The target is a DUF6514 family protein from an uncultured Oscillibacter sp., possibly a single domain of it.

Target sequence: MRRCLMGTARCKAQTVCYYLLVEELESGTEAYGVSVECGGEREARRRLTVSGRSVLGLIRRLIQGGVTPVALGDVVEDWLLR

Starting antibody Fv, numbered sequentially along each chain: VH: EVQLQQSGADLVKPGASVKLSCTASGFNFTRSAMHWVKQRPEQGLEWIGRIFVGLGFAKYDPKFQGKATITTDTSSNTAYLQLSSLTSEDTAVYYCASLPFGYNRGLHYWGQGTSVTVSS VL: DIQMTQSPASLSASVGETVTITCRASGNIYNYLAWYQQKQGKSPQLLVYSASTLADGVPSRFSGSGSGTQYSLKINSLQPEDFGSYYCQHLYGKYYTFGGGTKLEIK

Nothing here was measured: all structures and effects on binding are computational predictions.

The first step pairs VH L55W with VL Y96R. In CDR-H2, L55 rests against the target's V67 and V75, and its backbone hydrogen bonds to R61. In CDR-L3, Y96 hydrogen bonds to the target's D74. After these mutations, the binder likely binds far more loosely, and the starting design remains the baseline. The variant cannot be placed reliably on the target. Tryptophan may be too bulky for the space by the valines, or arginine may reach D74 poorly despite its complementary charge. The two effects cannot be separated here.

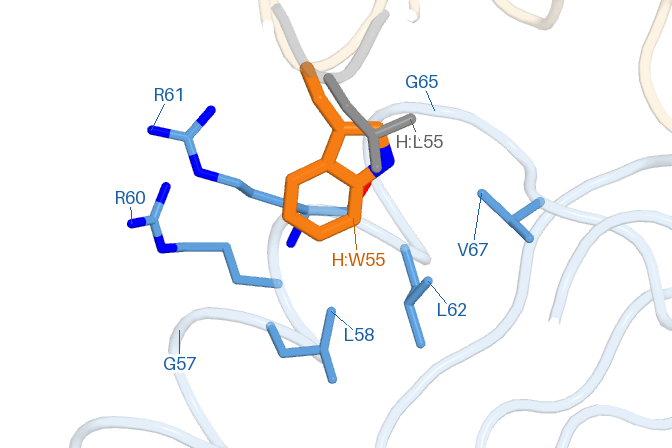
VH L55W laid onto the earlier pose near target R61, L62 and V67, with the old side chain gray, the new one orange and target residues blue. Each close-up shows one of several predicted models, with close polar atoms joined by dashes; some don't hold up in repeat predictions, and the text doesn't count them.

Next come VH G54R and VH G102F. G54 has no lasting contact with the target, while G102, in CDR-H3, only grazes its T68. Under these mutations, predicted affinity moves sharply downward, and both are dropped. No dependable pose emerges. Glycine fits tight spaces and allows unusual backbone angles, so either replacement could crowd the target or distort a loop.

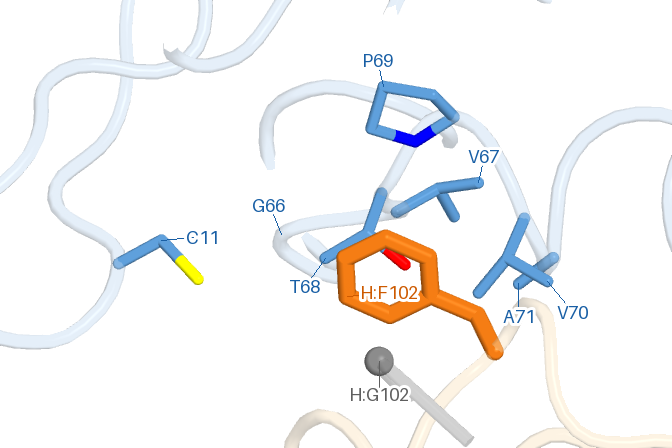
VH G102F laid onto the earlier pose, beside target residues including V67, T68 and P69.

The third step makes VH G54Y alone, putting an aromatic ring on the CDR-H2 glycine that has no steady partner. The variant's predicted affinity for the target decreases, and the baseline stands. Its placement is uncertain, so contacts cannot explain the loss. Tyrosine here is evidently not enough to help in the starting loop.

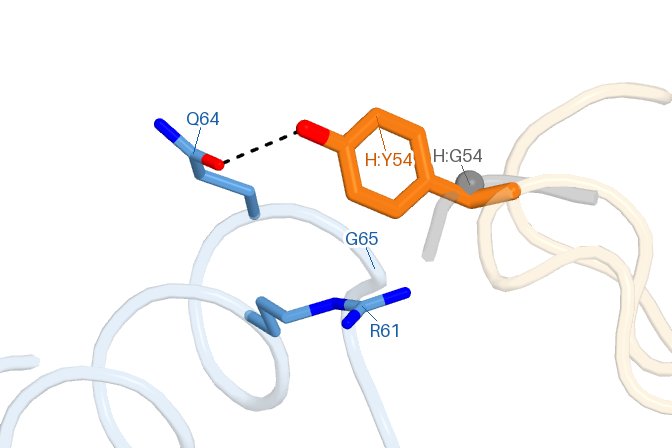
VH G54Y with target R61, Q64 and G65.

The fourth step combines VH F101Y with VL K94R. F101, in CDR-H3, lies against the target's G65, V67 and A71, whereas K94 makes no regular contact. After the pair, the binder likely binds much more loosely, and neither is kept. There is no trustworthy pose to inspect. Tyrosine may push a hydroxyl into a snug, largely nonpolar site, although K94R could share the responsibility.

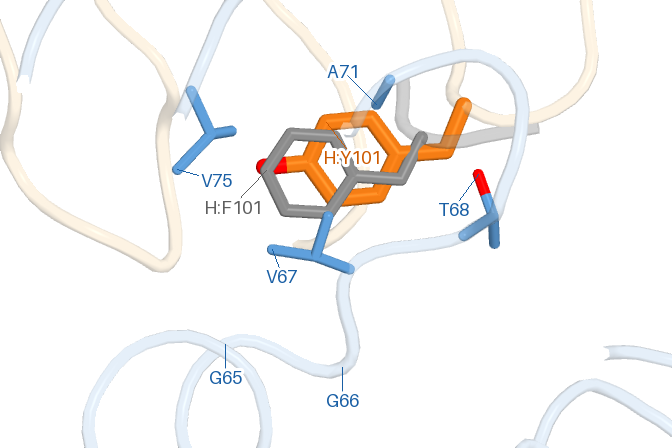
VH F101Y with target residues including G65, V67 and A71.

The fifth step joins VH G54Y to VH L55F. In the baseline, G54 is still without a partner, and L55 touches the target's V67 and V75 and bonds through its backbone to R61. Under the two mutations, modelled affinity moves upward, and this variant becomes the baseline. Y54 now lies along the target's R61, Q64 and G65 and hydrogen bonds to Q64. F55 gives up the backbone bond but keeps both valines and packs against R61 and L62.

Phenylalanine plausibly fills this hydrophobic patch more fully and may seat the loop so that Y54 can reach the end of the helix. Since G54Y alone was unfavorable, its effect depends on its neighbor. L55F has not been tested alone, so the gain belongs to the pair.

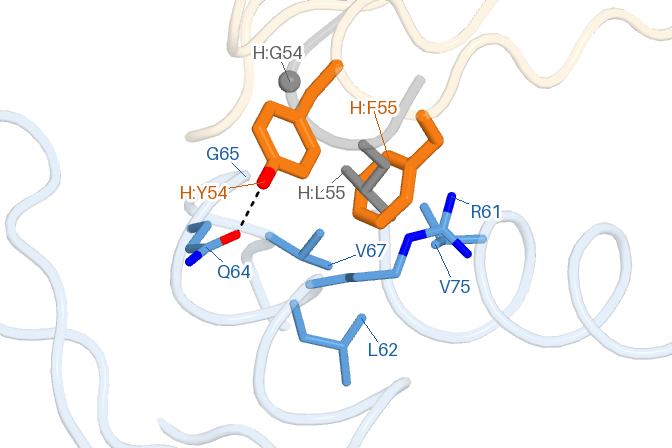
VH L55F and G54Y with target R61, L62, Q64, G65, V67 and V75.

The sixth step is VH R50Y, at a CDR-H2 arginine that forms a salt bridge with the target's D78. The variant's computed affinity decreases, so R50 stays. Y50 hydrogen bonds to D74 instead, and the whole pose shifts. VH R31 trades its bond to the target's R10 backbone for one to the I63 backbone, VH F52 moves from D74 to A71, and VH F57 leaves W79 and picks up D74. A neutral hydrogen bond seems a poor substitute for a charge pair that may also hold the binder in register.

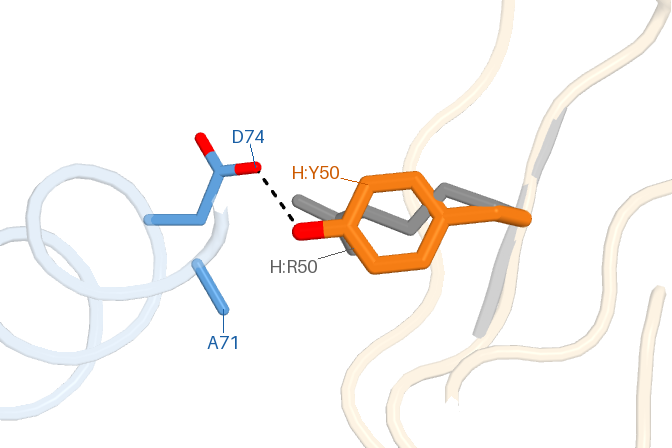
VH R50Y with target A71 and D74, the old binder laid onto the new pose.

The seventh step makes VH F57Y and VH F101Y. F57, in CDR-H2, leans on the target's D78, W79 and R82, and F101 now sits against V67 and A71. After both mutations, the binder likely binds far more loosely, and the baseline is unchanged. The model finds no convincing arrangement for the complex. Burying a hydroxyl without a partner is costly, and that could happen at either site. F101Y has now appeared in both this pair and the unfavorable K94R pair, which is suggestive but does not isolate it.

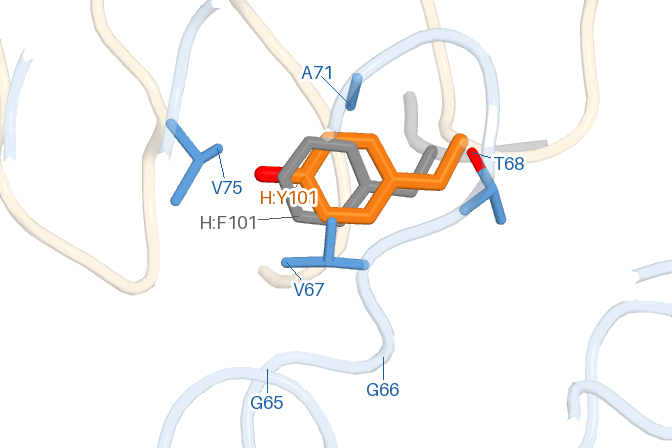
VH F101Y with target residues including V67, T68 and A71.

The eighth step tries VH F101W alone, enlarging the ring that meets the target's V67 and A71. Under this mutation, expected affinity moves steeply downward, and F101 is retained. The pose again becomes unreliable. Together with the tyrosine variants, this suggests a site that has room for a phenyl ring and little more.

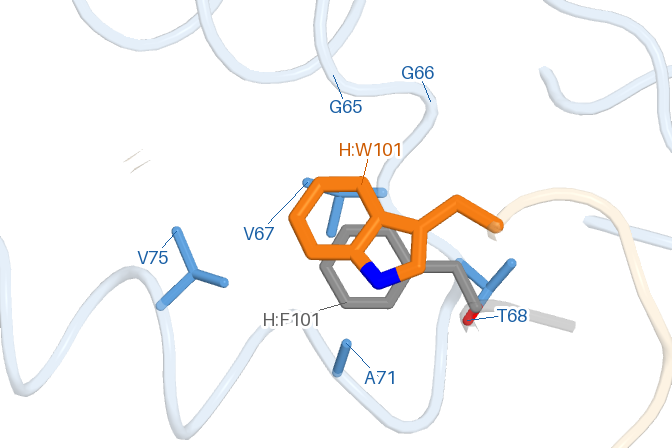
VH F101W with target residues including V67, A71 and V75.

The ninth step is VL Y92K, at a CDR-L3 position with no sustained target contact. The variant's predicted affinity increases greatly, and it becomes the baseline. K92 makes no steady contact either, so direct interactions do not explain the gain. The lysine might alter how the loops settle, or add distant attraction to the target's acidic D74, E77 and D78, but both ideas are conjecture.

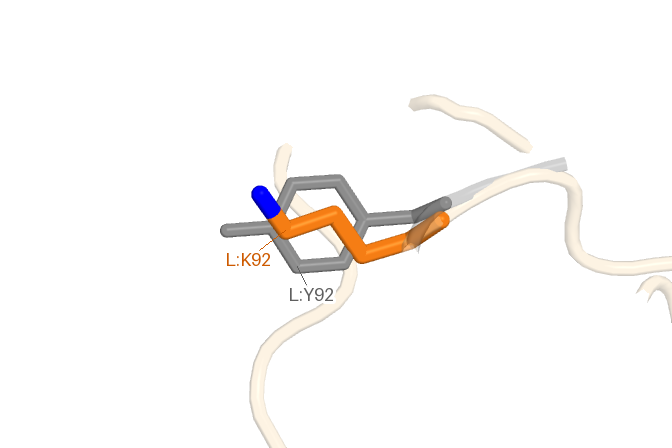
VL Y92K, with no target residue close enough to draw.

The tenth step pairs VH L99T, in CDR-H3, with VL T53N, in CDR-L2. Neither original residue engages the target. After these mutations, the binder likely binds as before, and they are not adopted. The new residues also stay clear of the target. Elsewhere, VH R105 loses its packing on the target's V70 and its hydrogen bond to that residue's backbone, apparently at little cost.

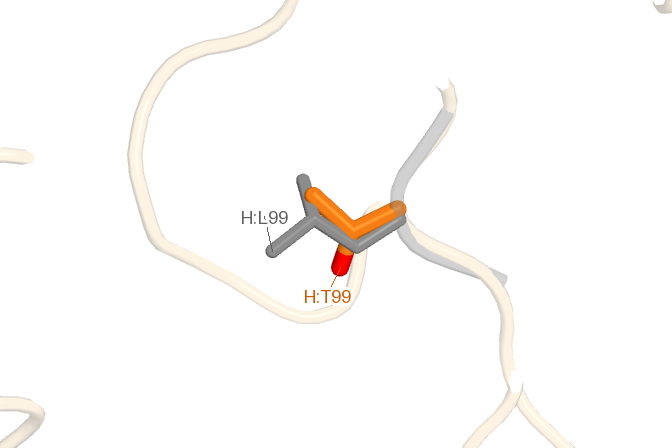
VH L99T, with no target residue near enough to show.

The eleventh step combines VH A58T and VL K94S. A58 has no regular partner, and K94 just brushes the target's E77. Under this pair, modelled affinity does not move appreciably, and the baseline holds. T58 remains out of contact, while S94 brushes E77 much as lysine did. Opposite charges at such a glancing contact probably contribute little.

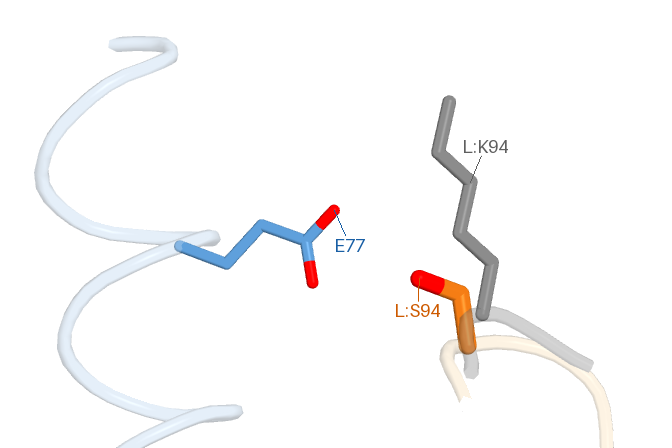
VL K94S with target E77.

The twelfth step is VH F52E, replacing a CDR-H2 ring that lies against the target's D74 and V75. The variant's predicted affinity decreases severely, and F52 stays. No well-defined pose remains. Glutamate removes the aromatic cover over V75 and brings a negative charge toward D74 and D78, so lost packing and repulsion probably act together.

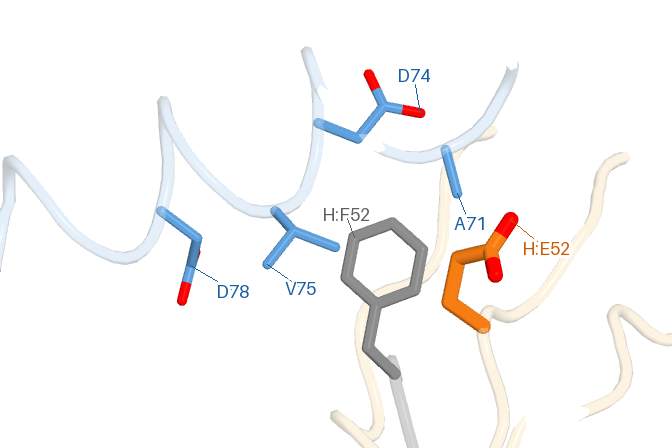
VH F52E with target A71, D74, V75 and D78.

The thirteenth step makes VH L99T with VH H108Y, both at CDR-H3 positions lacking steady target contact. After these mutations, the binder likely binds about as before, and neither is carried forward. T99 and Y108 gain no contacts, and VH R105 again loses its bond to the target's V70 backbone. Both L99T variants share that loss, hinting that L99 helps shape the loop, though the bond itself appears dispensable.

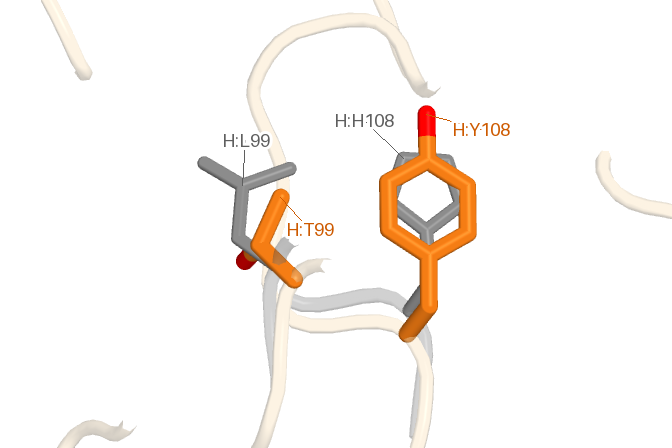
VH L99T and H108Y, with no target residue within drawing range.

The fourteenth step is VH F55M, at the ring nestled among the target's R61, L62, V67 and V75. Under this mutation, computed affinity moves far downward, and the baseline keeps F55. The variant has no credible pose. Methionine is hydrophobic but flexible and lacks a flat face, so shape seems to matter here. With Y54 present, both leucine and methionine fare worse than phenylalanine, supporting the idea that the neighboring rings work together.

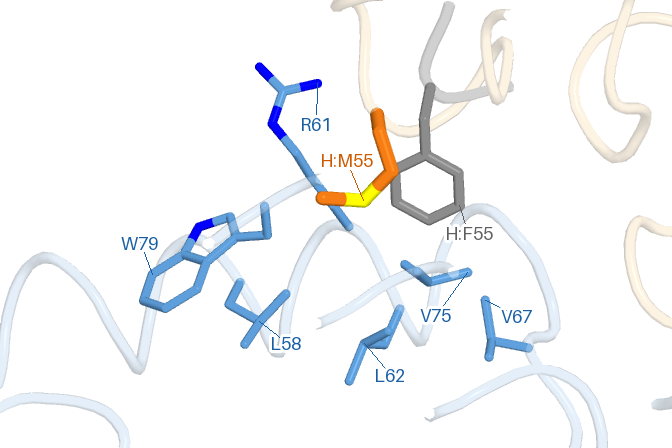
VH F55M with target residues including R61, L62, V67 and V75.

The fifteenth step tests VL T53N alone, at the CDR-L2 threonine that does not engage the target. The variant's predicted affinity is maintained, and the baseline stays. N53 makes no lasting contact either, as fits a mild polar swap outside the interface.

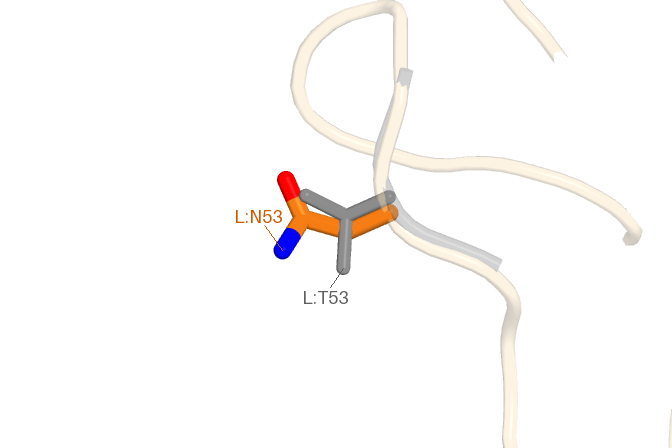
VL T53N, with no target residue close enough to appear.

The best design overall carries VH G54Y, VH L55F and VL Y92K. It has a confidently modelled interface and is predicted to bind far more tightly than the starting design.

Final sequences: VH: EVQLQQSGADLVKPGASVKLSCTASGFNFTRSAMHWVKQRPEQGLEWIGRIFVYFGFAKYDPKFQGKATITTDTSSNTAYLQLSSLTSEDTAVYYCASLPFGYNRGLHYWGQGTSVTVSS VL: DIQMTQSPASLSASVGETVTITCRASGNIYNYLAWYQQKQGKSPQLLVYSASTLADGVPSRFSGSGSGTQYSLKINSLQPEDFGSYYCQHLKGKYYTFGGGTKLEIK

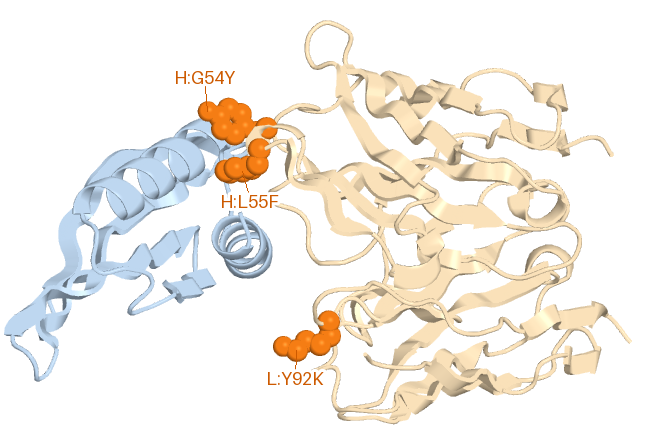
The final complex, with the target pale blue, the binder pale orange and the side chains that differ from the start as orange spheres.

The predictions favor a binder that covers the target's L62, V67, A71 and V75 with closely fitted aromatic rings. That means phenylalanine at VH 52, 55 and 101, with VH F57 beside the target's W79 and R82. Tyrosine at VH 54 adds packing and a hydrogen bond at Q64, but is favored only alongside F55.

The target's acidic residues suit positive charges and hydrogen bond donors. In the final model, VH R50 and K59 pair with D78, while VH R105 and VL Y96 meet D74; of these, only R50 was tested alone. VH R31 bonds to the target's R10 and Q64 backbones, the backbone of VH G102 bonds to T68, and VH Y103 rests on K12. Lysine is strongly favored at VL 92, for reasons the contacts do not reveal.

The predictions argue against an acidic residue at VH 52, giving up the salt bridge at VH 50, a flexible chain at VH 55 and a larger ring at VH 101. Tryptophan at VH 55, arginine at VH 54 or VL 96, tyrosine at VH 57 and phenylalanine at VH 102 are also suspect, though each was seen only in an unfavorable pair.